# Side-chain swaps in a minibinder against a Pseudomonas DUF3237 protein

The target is a DUF3237 domain-containing protein from Pseudomonas.

Target sequence: MSQAHLKDLIHHNEPGNSKATGTFTVSLDGAPFPLPPEKRLDFEKHLGDEFSETRWIGRRVGEQPDANYQAVVLTISDSVPDGTHQVTYFGDVTVTYALVKNNLIVGYEAREGELTLTSDRTSGQEHIYGTFTNCRMVQDGAPQNEFRMSGTYDLKDVHIIP

Starting binder: MNPFVRFVLENIEKFSPDELVAIADIAFEMYISSDSEDSITEEEYLAVRRAIKRRYRKLLRQQ

A model of the two together, with the target as the first chain:
Amino acid sequence: MSQAHLKDLIHHNEPGNSKATGTFTVSLDGAPFPLPPEKRLDFEKHLGDEFSETRWIGRRVGEQPDANYQAVVLTISDSVPDGTHQVTYFGDVTVTYALVKNNLIVGYEAREGELTLTSDRTSGQEHIYGTFTNCRMVQDGAPQNEFRMSGTYDLKDVHIIP
Amino acid sequence: MNPFVRFVLENIEKFSPDELVAIADIAFEMYISSDSEDSITEEEYLAVRRAIKRRYRKLLRQQ
């Protein structure tokens, strides 16, 4: 994954993007770079035009410089129904873990796993919740570096466009 | 445009899902191999990646 793509995944002030609230728990097995549970997390929702998808980002809010920046990104195509879905590298449901190491963004992308989705868009605000399970997270450019990631999410868009 | 990138983009519909993943890995290696004759720019890498993602999803949805 390129540095520009990773930066685009984790930082935005673009139309269609909004703050979110909720919870994001992560269980890492054998991971060299876990998302620390005591770290303060912030959430955003990003709408994508090119692929008709929504990205939900949970990231560590940290001090300058961003030497310890960490993020988990769920990317879900807008046509995905509620239920259980396979997490794939380029499919309709993808999971990304990103961190800064040595002033570079390092990305891990799930090659397999499962995600359960329940969504509610009744008020023009989107609410999603569920789990992701046994995602095999593989580092771009260093495929020997992998770990398993599972977690829960319960995220709600707080942006209301007047 | 790099000849590999041109070949991939012109033939994108001929690749299987497994081949698309392999091509993405090759393109990434070419992108991070700075100072190589075979290197590609960030713009070229992103173009290949977008084309792969688009094609991969089309194949997935046809199953």

None of these binders has been made or assayed, so every structure and binding outcome is a prediction.

## 1. L60E

Leu60, in the binder's third helix, only grazes the target's Gly91 and Asp92. Swapping it for glutamate greatly improves predicted binding, and the mutant becomes the reference. Glu60 hydrogen-bonds to the target's Thr88 and the backbone of Asp92. These bonds, which leucine's side chain cannot form, apparently outweigh the nearby negative charge of Asp92.

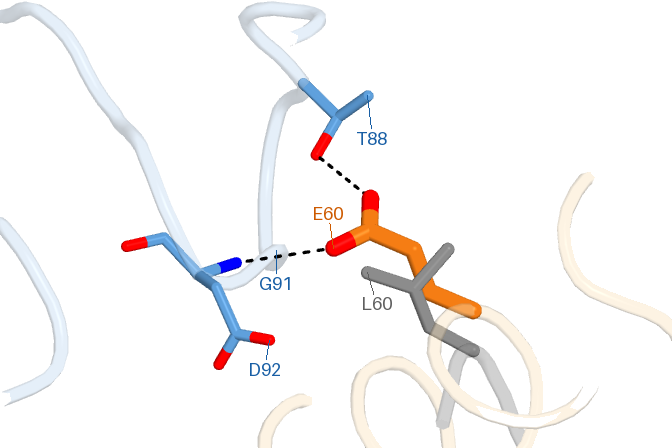
The L60E swap beside Thr88, Gly91 and Asp92, with the old side chain gray, the new one orange and target residues blue. Here and below, any dashes link polar atoms that lie close in one sampled model; only those that persist from model to model count as bonds in the text.

## 2. Y56W

One helical turn earlier, the binder's Tyr56 rests against the target's Thr88, Phe90 and Gly91. With tryptophan here, the modelled interface improves, and this swap is also kept. Trp56 hydrogen-bonds to Thr88 and lies against Thr88, Tyr89 and Phe90. Its broader ring and NH donor probably suit this loop, although packing also shifts elsewhere along the helix.

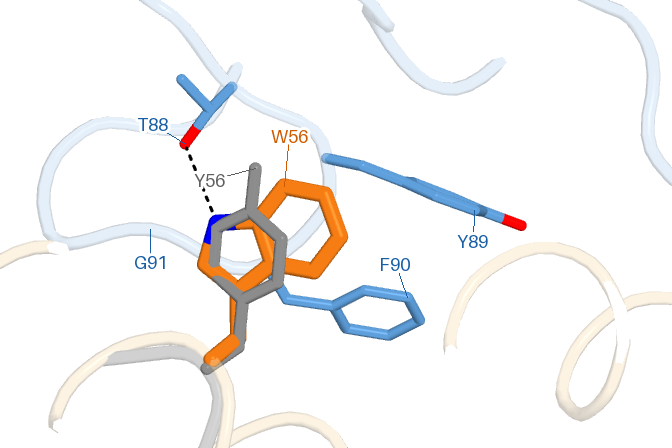
Y56W with target residues Thr88, Tyr89, Phe90 and Gly91.

## 3. E60Q

Glutamine replaces the binder's Glu60, which bonds to the target's Thr88 and Asp92 backbone. The mutant ranks far below the reference. Gln60 makes neither bond, and the binder's Trp56 loses its own bond to Thr88. Since the shape is nearly preserved, the carboxylate, a stronger hydrogen-bond acceptor than an amide, seems to be what matters.

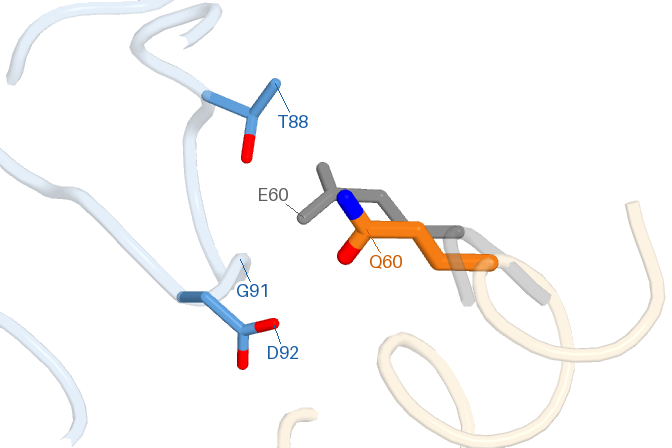
E60Q with target residues Thr88, Gly91 and Asp92.

## 4. R57E

The binder's Arg57 forms salt bridges with the target's Glu53 and Asp92, and hydrogen-bonds to Ser77 and the backbone of Phe90 and Gly91. Reversing its charge yields a much poorer predicted binder, with no reliable placement on the target. Glutamate would face acidic residues and could donate none of arginine's hydrogen bonds.

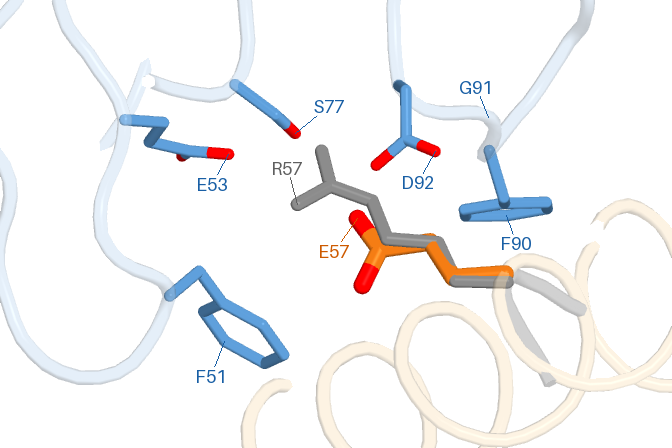
R57E superimposed on the reference pose, with target residues including Glu53, Ser77 and Asp92.

## 5. E60V

This swap puts valine in place of the binder's Glu60, the partner of the target's Thr88 and Asp92. Predicted binding is sharply reduced. Val60 holds no lasting contact, and the binder's Trp56 parts from the target's Thr88 and Tyr89. The polar bonds at position 60 may therefore help seat the neighbouring ring.

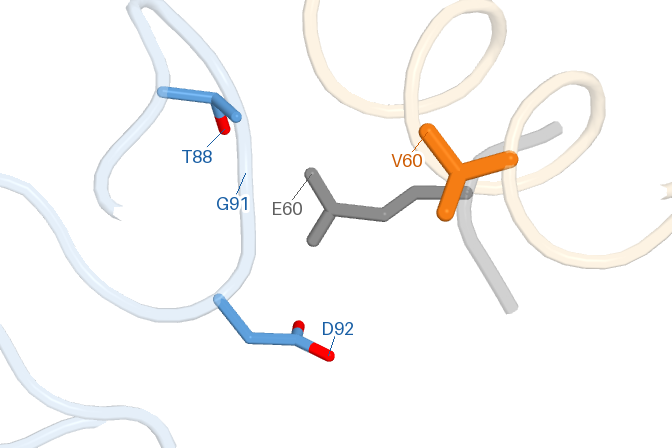
E60V with target residues Thr88, Gly91 and Asp92.

## 6. F28M + Y45E

Phe28, in the binder's second helix, lies against the target's Asp140 and Gly141. Tyr45, in the third, covers the target's Met1 and Ser2 and bonds to the Met1 backbone. With both swaps, the modelled interface deteriorates badly. Met28 reaches the target's Gln3 and Asp140, while Glu45 merely skims Ser2 and Gln3. Lost aromatic packing is a plausible cause, but neither swap can be singled out.

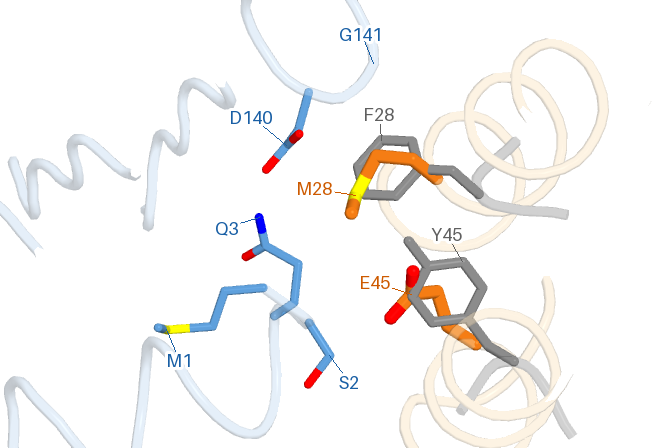
F28M + Y45E with target residues Met1, Ser2, Gln3, Asp140 and Gly141.

## 7. K53A

The binder's Lys53 lies along the target's Phe51 and pairs with the target's Glu53. The alanine mutant ranks much lower, and its binding geometry is uncertain. A methyl group presumably offers too little reach for the ring and no charge for the glutamate.

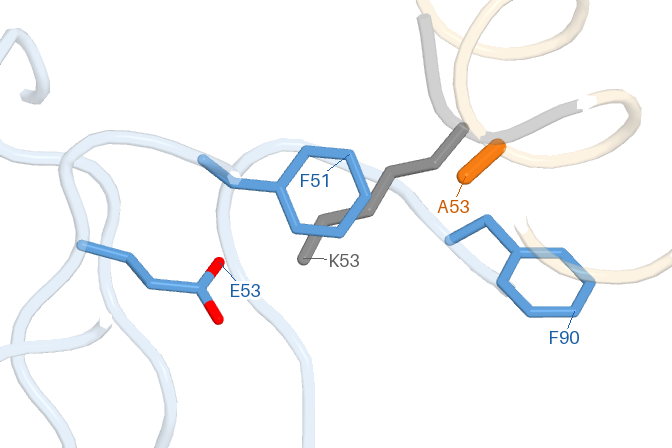
K53A with target residues Phe51, Glu53 and Phe90.

## 8. R57Y

Tyrosine takes the place of the binder's Arg57, which links the target's Glu53 and Asp92. Predicted binding falls steeply, and no dependable pose emerges. Tyrosine brings no negative charge, which suggests that repulsion is not the whole problem in R57E: the site appears to need arginine's positive charge and hydrogen-bond donors.

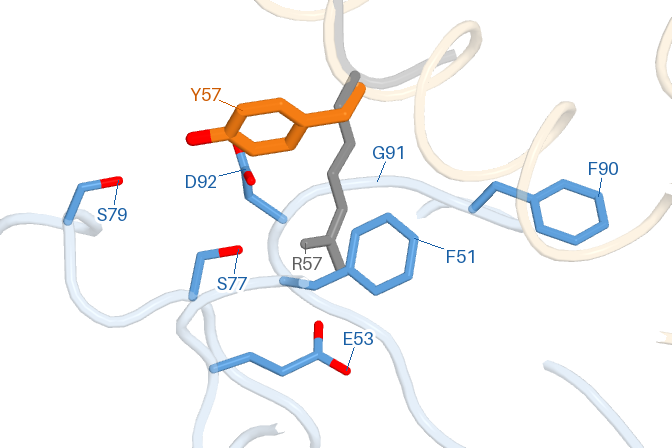
R57Y superimposed on the reference pose, with target residues including Glu53, Ser77 and Asp92.

## 9. A24M + R57M

Methionine replaces both Ala24, which touches the target's Phe90 from the binder's second helix, and Arg57, with its bridges to the target's Glu53 and Asp92. The result is a far poorer predicted binder that cannot be placed with confidence. Losing arginine could suffice to explain this, so the tolerance for bulk at position 24 remains unknown.

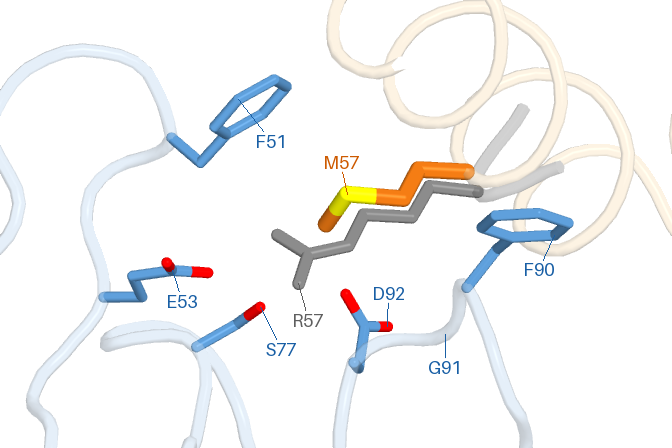
The R57M swap with target residues including Glu53, Ser77 and Asp92.

## 10. E60K

The binder's Glu60, bonded to the target's Thr88 and Asp92 backbone, becomes lysine. This mutant ranks well below the reference, and its pose is unresolved. Although lysine might be expected to pair with Asp92, it cannot accept hydrogen bonds, which seems to be this position's role.

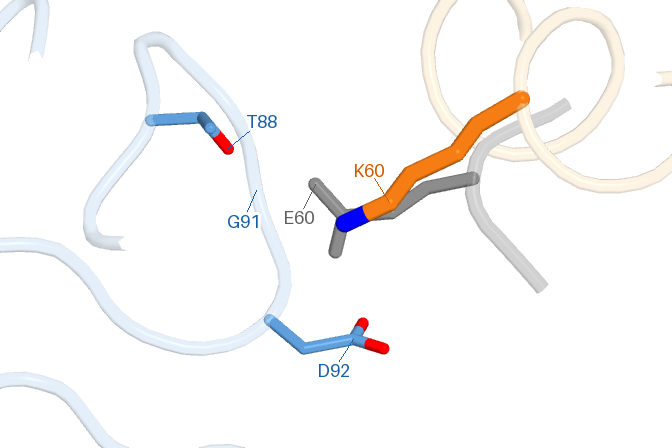
E60K with target residues Thr88, Gly91 and Asp92.

## 11. K53V

Valine replaces the binder's Lys53, removing the side chain that contacts the target's Phe51 and Glu53. Predicted binding is greatly reduced, again without a trustworthy pose. Taken with K53A, this suggests that a short hydrophobic group cannot stand in for a long chain with a charged tip.

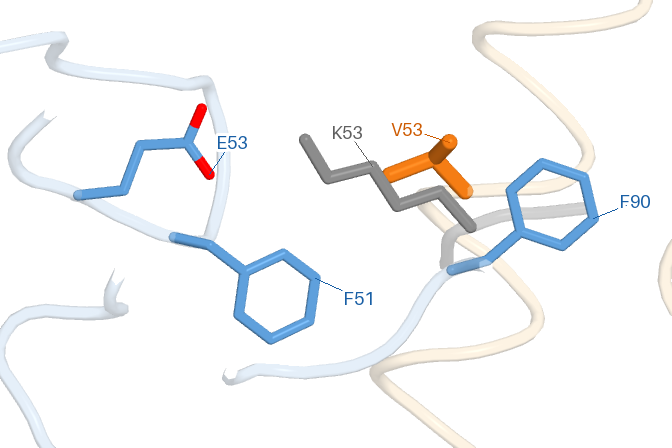
K53V with target residues Phe51, Glu53 and Phe90.

## 12. A24S + I52D

The binder's Ala24 and Ile52 both contact the target's Phe90, from different helices. Making them polar produces a much poorer predicted binder with no well-defined position on the target. Burying aspartate against an aromatic ring is probably costly, though serine may contribute too.

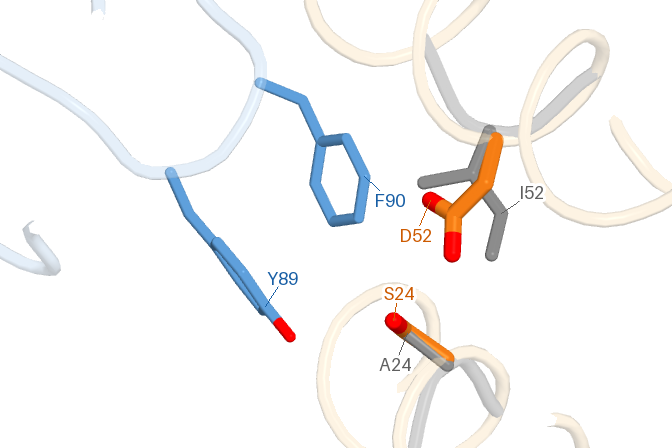
A24S + I52D superimposed on the reference pose, with target residues Tyr89 and Phe90.

## 13. R61K

Near the binder's C-terminus, Arg61 forms a salt bridge with the target's Asp92. The lysine mutant ranks lower despite keeping the charge. Lys61 finds no stable partner, and the binder's Glu60 loses its bond to the Asp92 backbone. That disturbance next door may matter more than the bridge itself.

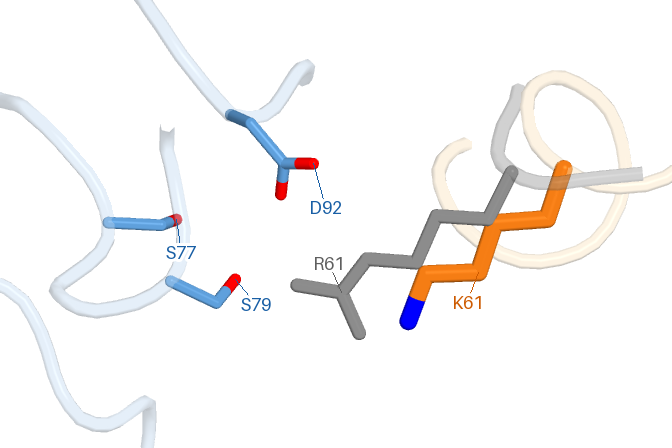
R61K with target residues Ser77, Ser79 and Asp92.

## 14. R49K

The binder's Arg49 leans on the target's Phe90 and pairs with Glu109. With lysine, the modelled interface deteriorates. Lys49 retains the Phe90 contact but not the salt bridge, so arginine's longer reach and broader charged group are probably needed to engage both.

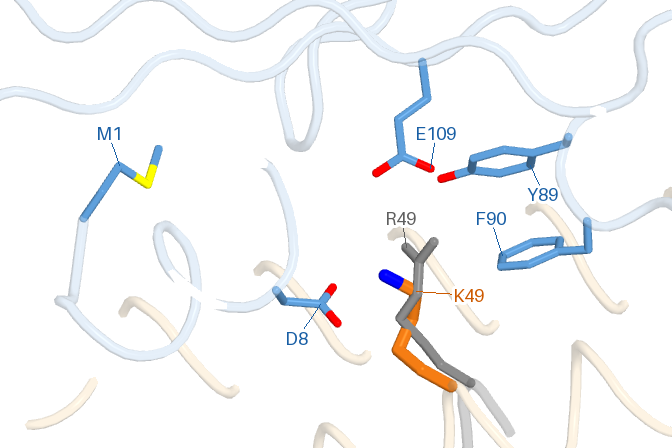
R49K with target residues including Phe90 and Glu109.

## 15. Y45F + R57M

These swaps remove the hydroxyl of the binder's Tyr45, which bonds to the target's Met1 backbone, and the charge of Arg57, which bridges the target's Glu53 and Asp92. Predicted binding drops substantially. Phe45 only brushes the target's Ser2 and His5, while Met57 lies against Phe51, Gly91 and Asp92 without polar bonds. This fits the view that packing cannot replace arginine's network, although Y45F may share the cost.

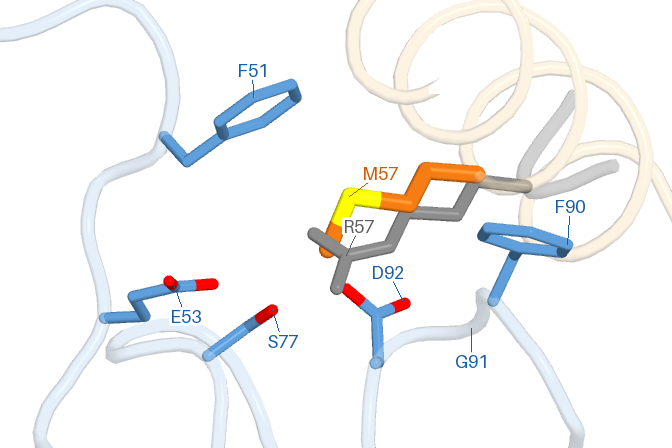
The R57M swap with target residues including Phe51, Gly91 and Asp92.

## 16. Y31R + R61P

The binder's Tyr31 rests on the target's Ser2, and Arg61 pairs with the target's Asp92. After both swaps, predicted binding is essentially unchanged, and the reference stays. Arg31 scarcely meets Ser2, and Pro61 makes no persistent contact. The contacts do not readily explain this tolerance. Unlike in R61K, however, the binder's Glu60 keeps its backbone bond, so the Arg61 bridge may be dispensable, unless Y31R compensates.

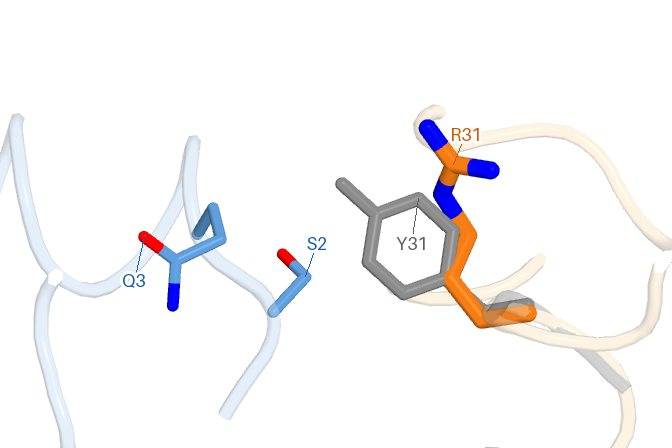
The Y31R swap with target residues Ser2 and Gln3.

## 17. V21S + L46F

Val21, in the binder's second helix, contacts the target's Tyr89, while Leu46, in the third, hardly reaches the target's Ser2. The double mutant is a better predicted binder and becomes the reference. Ser21 still touches Tyr89, and Phe46 settles against His5 and Asp8 in the target's N-terminal helix. The binder's Ala24 and Phe28 also gain contact with the target's Tyr89 and Met1, respectively. The new ring plausibly fills unused space, but the swaps are not tested separately.

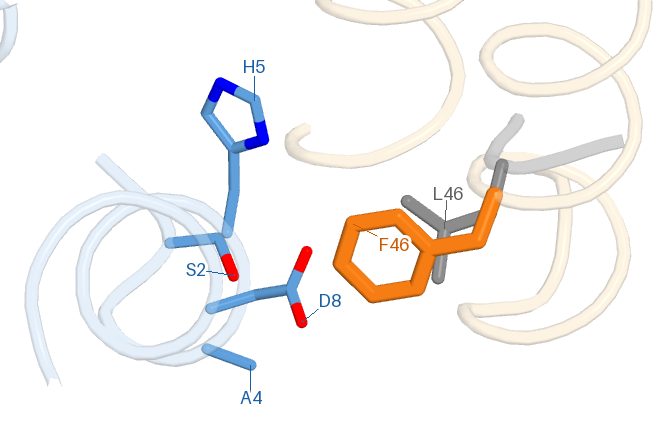
The L46F swap with target residues Ser2, Ala4, His5 and Asp8.

## What the predictions favor

The best design carries V21S + L46F + Y56W + L60E and ranks far above the starting binder, with a confidently modelled interface.

Final binder: MNPFVRFVLENIEKFSPDELSAIADIAFEMYISSDSEDSITEEEYFAVRRAIKRRWRKLERQQ

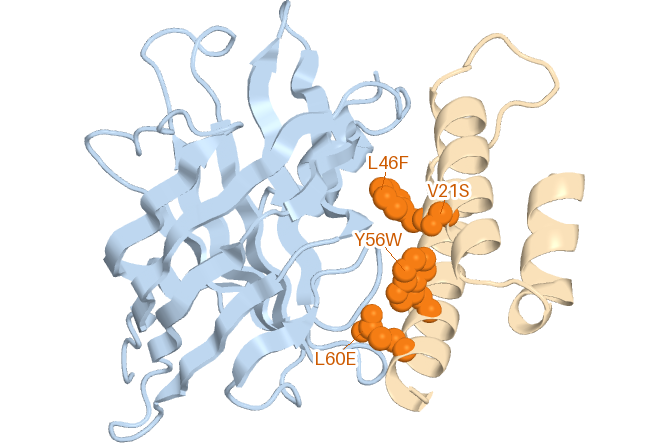
The final complex, with the target pale blue, the binder pale orange and the side chains that differ from the start as orange spheres.

The predictions favor a binder that grips the target's loop from Thr88 to Asp92. On the binder, this calls for glutamate at 60 to accept hydrogen bonds, tryptophan at 56 to cover the loop, and arginine at 57 to bond to its backbone while bridging the target's Glu53 and Asp92. Long basic side chains also suit the neighbouring surface: binder Lys53 for the target's Phe51 and Glu53, and binder Arg49 for Phe90 and Glu109.

Paired swaps give weaker support for nonpolar binder residues at 24 and 52, around the target's Phe90, and for aromatic rings at 28, 45 and 46, near its N-terminus. Binder positions 21, 31 and 61 appear more permissive, although lysine at 61 is disfavored.

The changes to avoid in the binder are replacing Arg57, shortening Lys53, placing an acid at 52 against the target's Phe90, and giving up the carboxylate at 60. Even conservative swaps, such as E60Q and R49K, reduce predicted binding.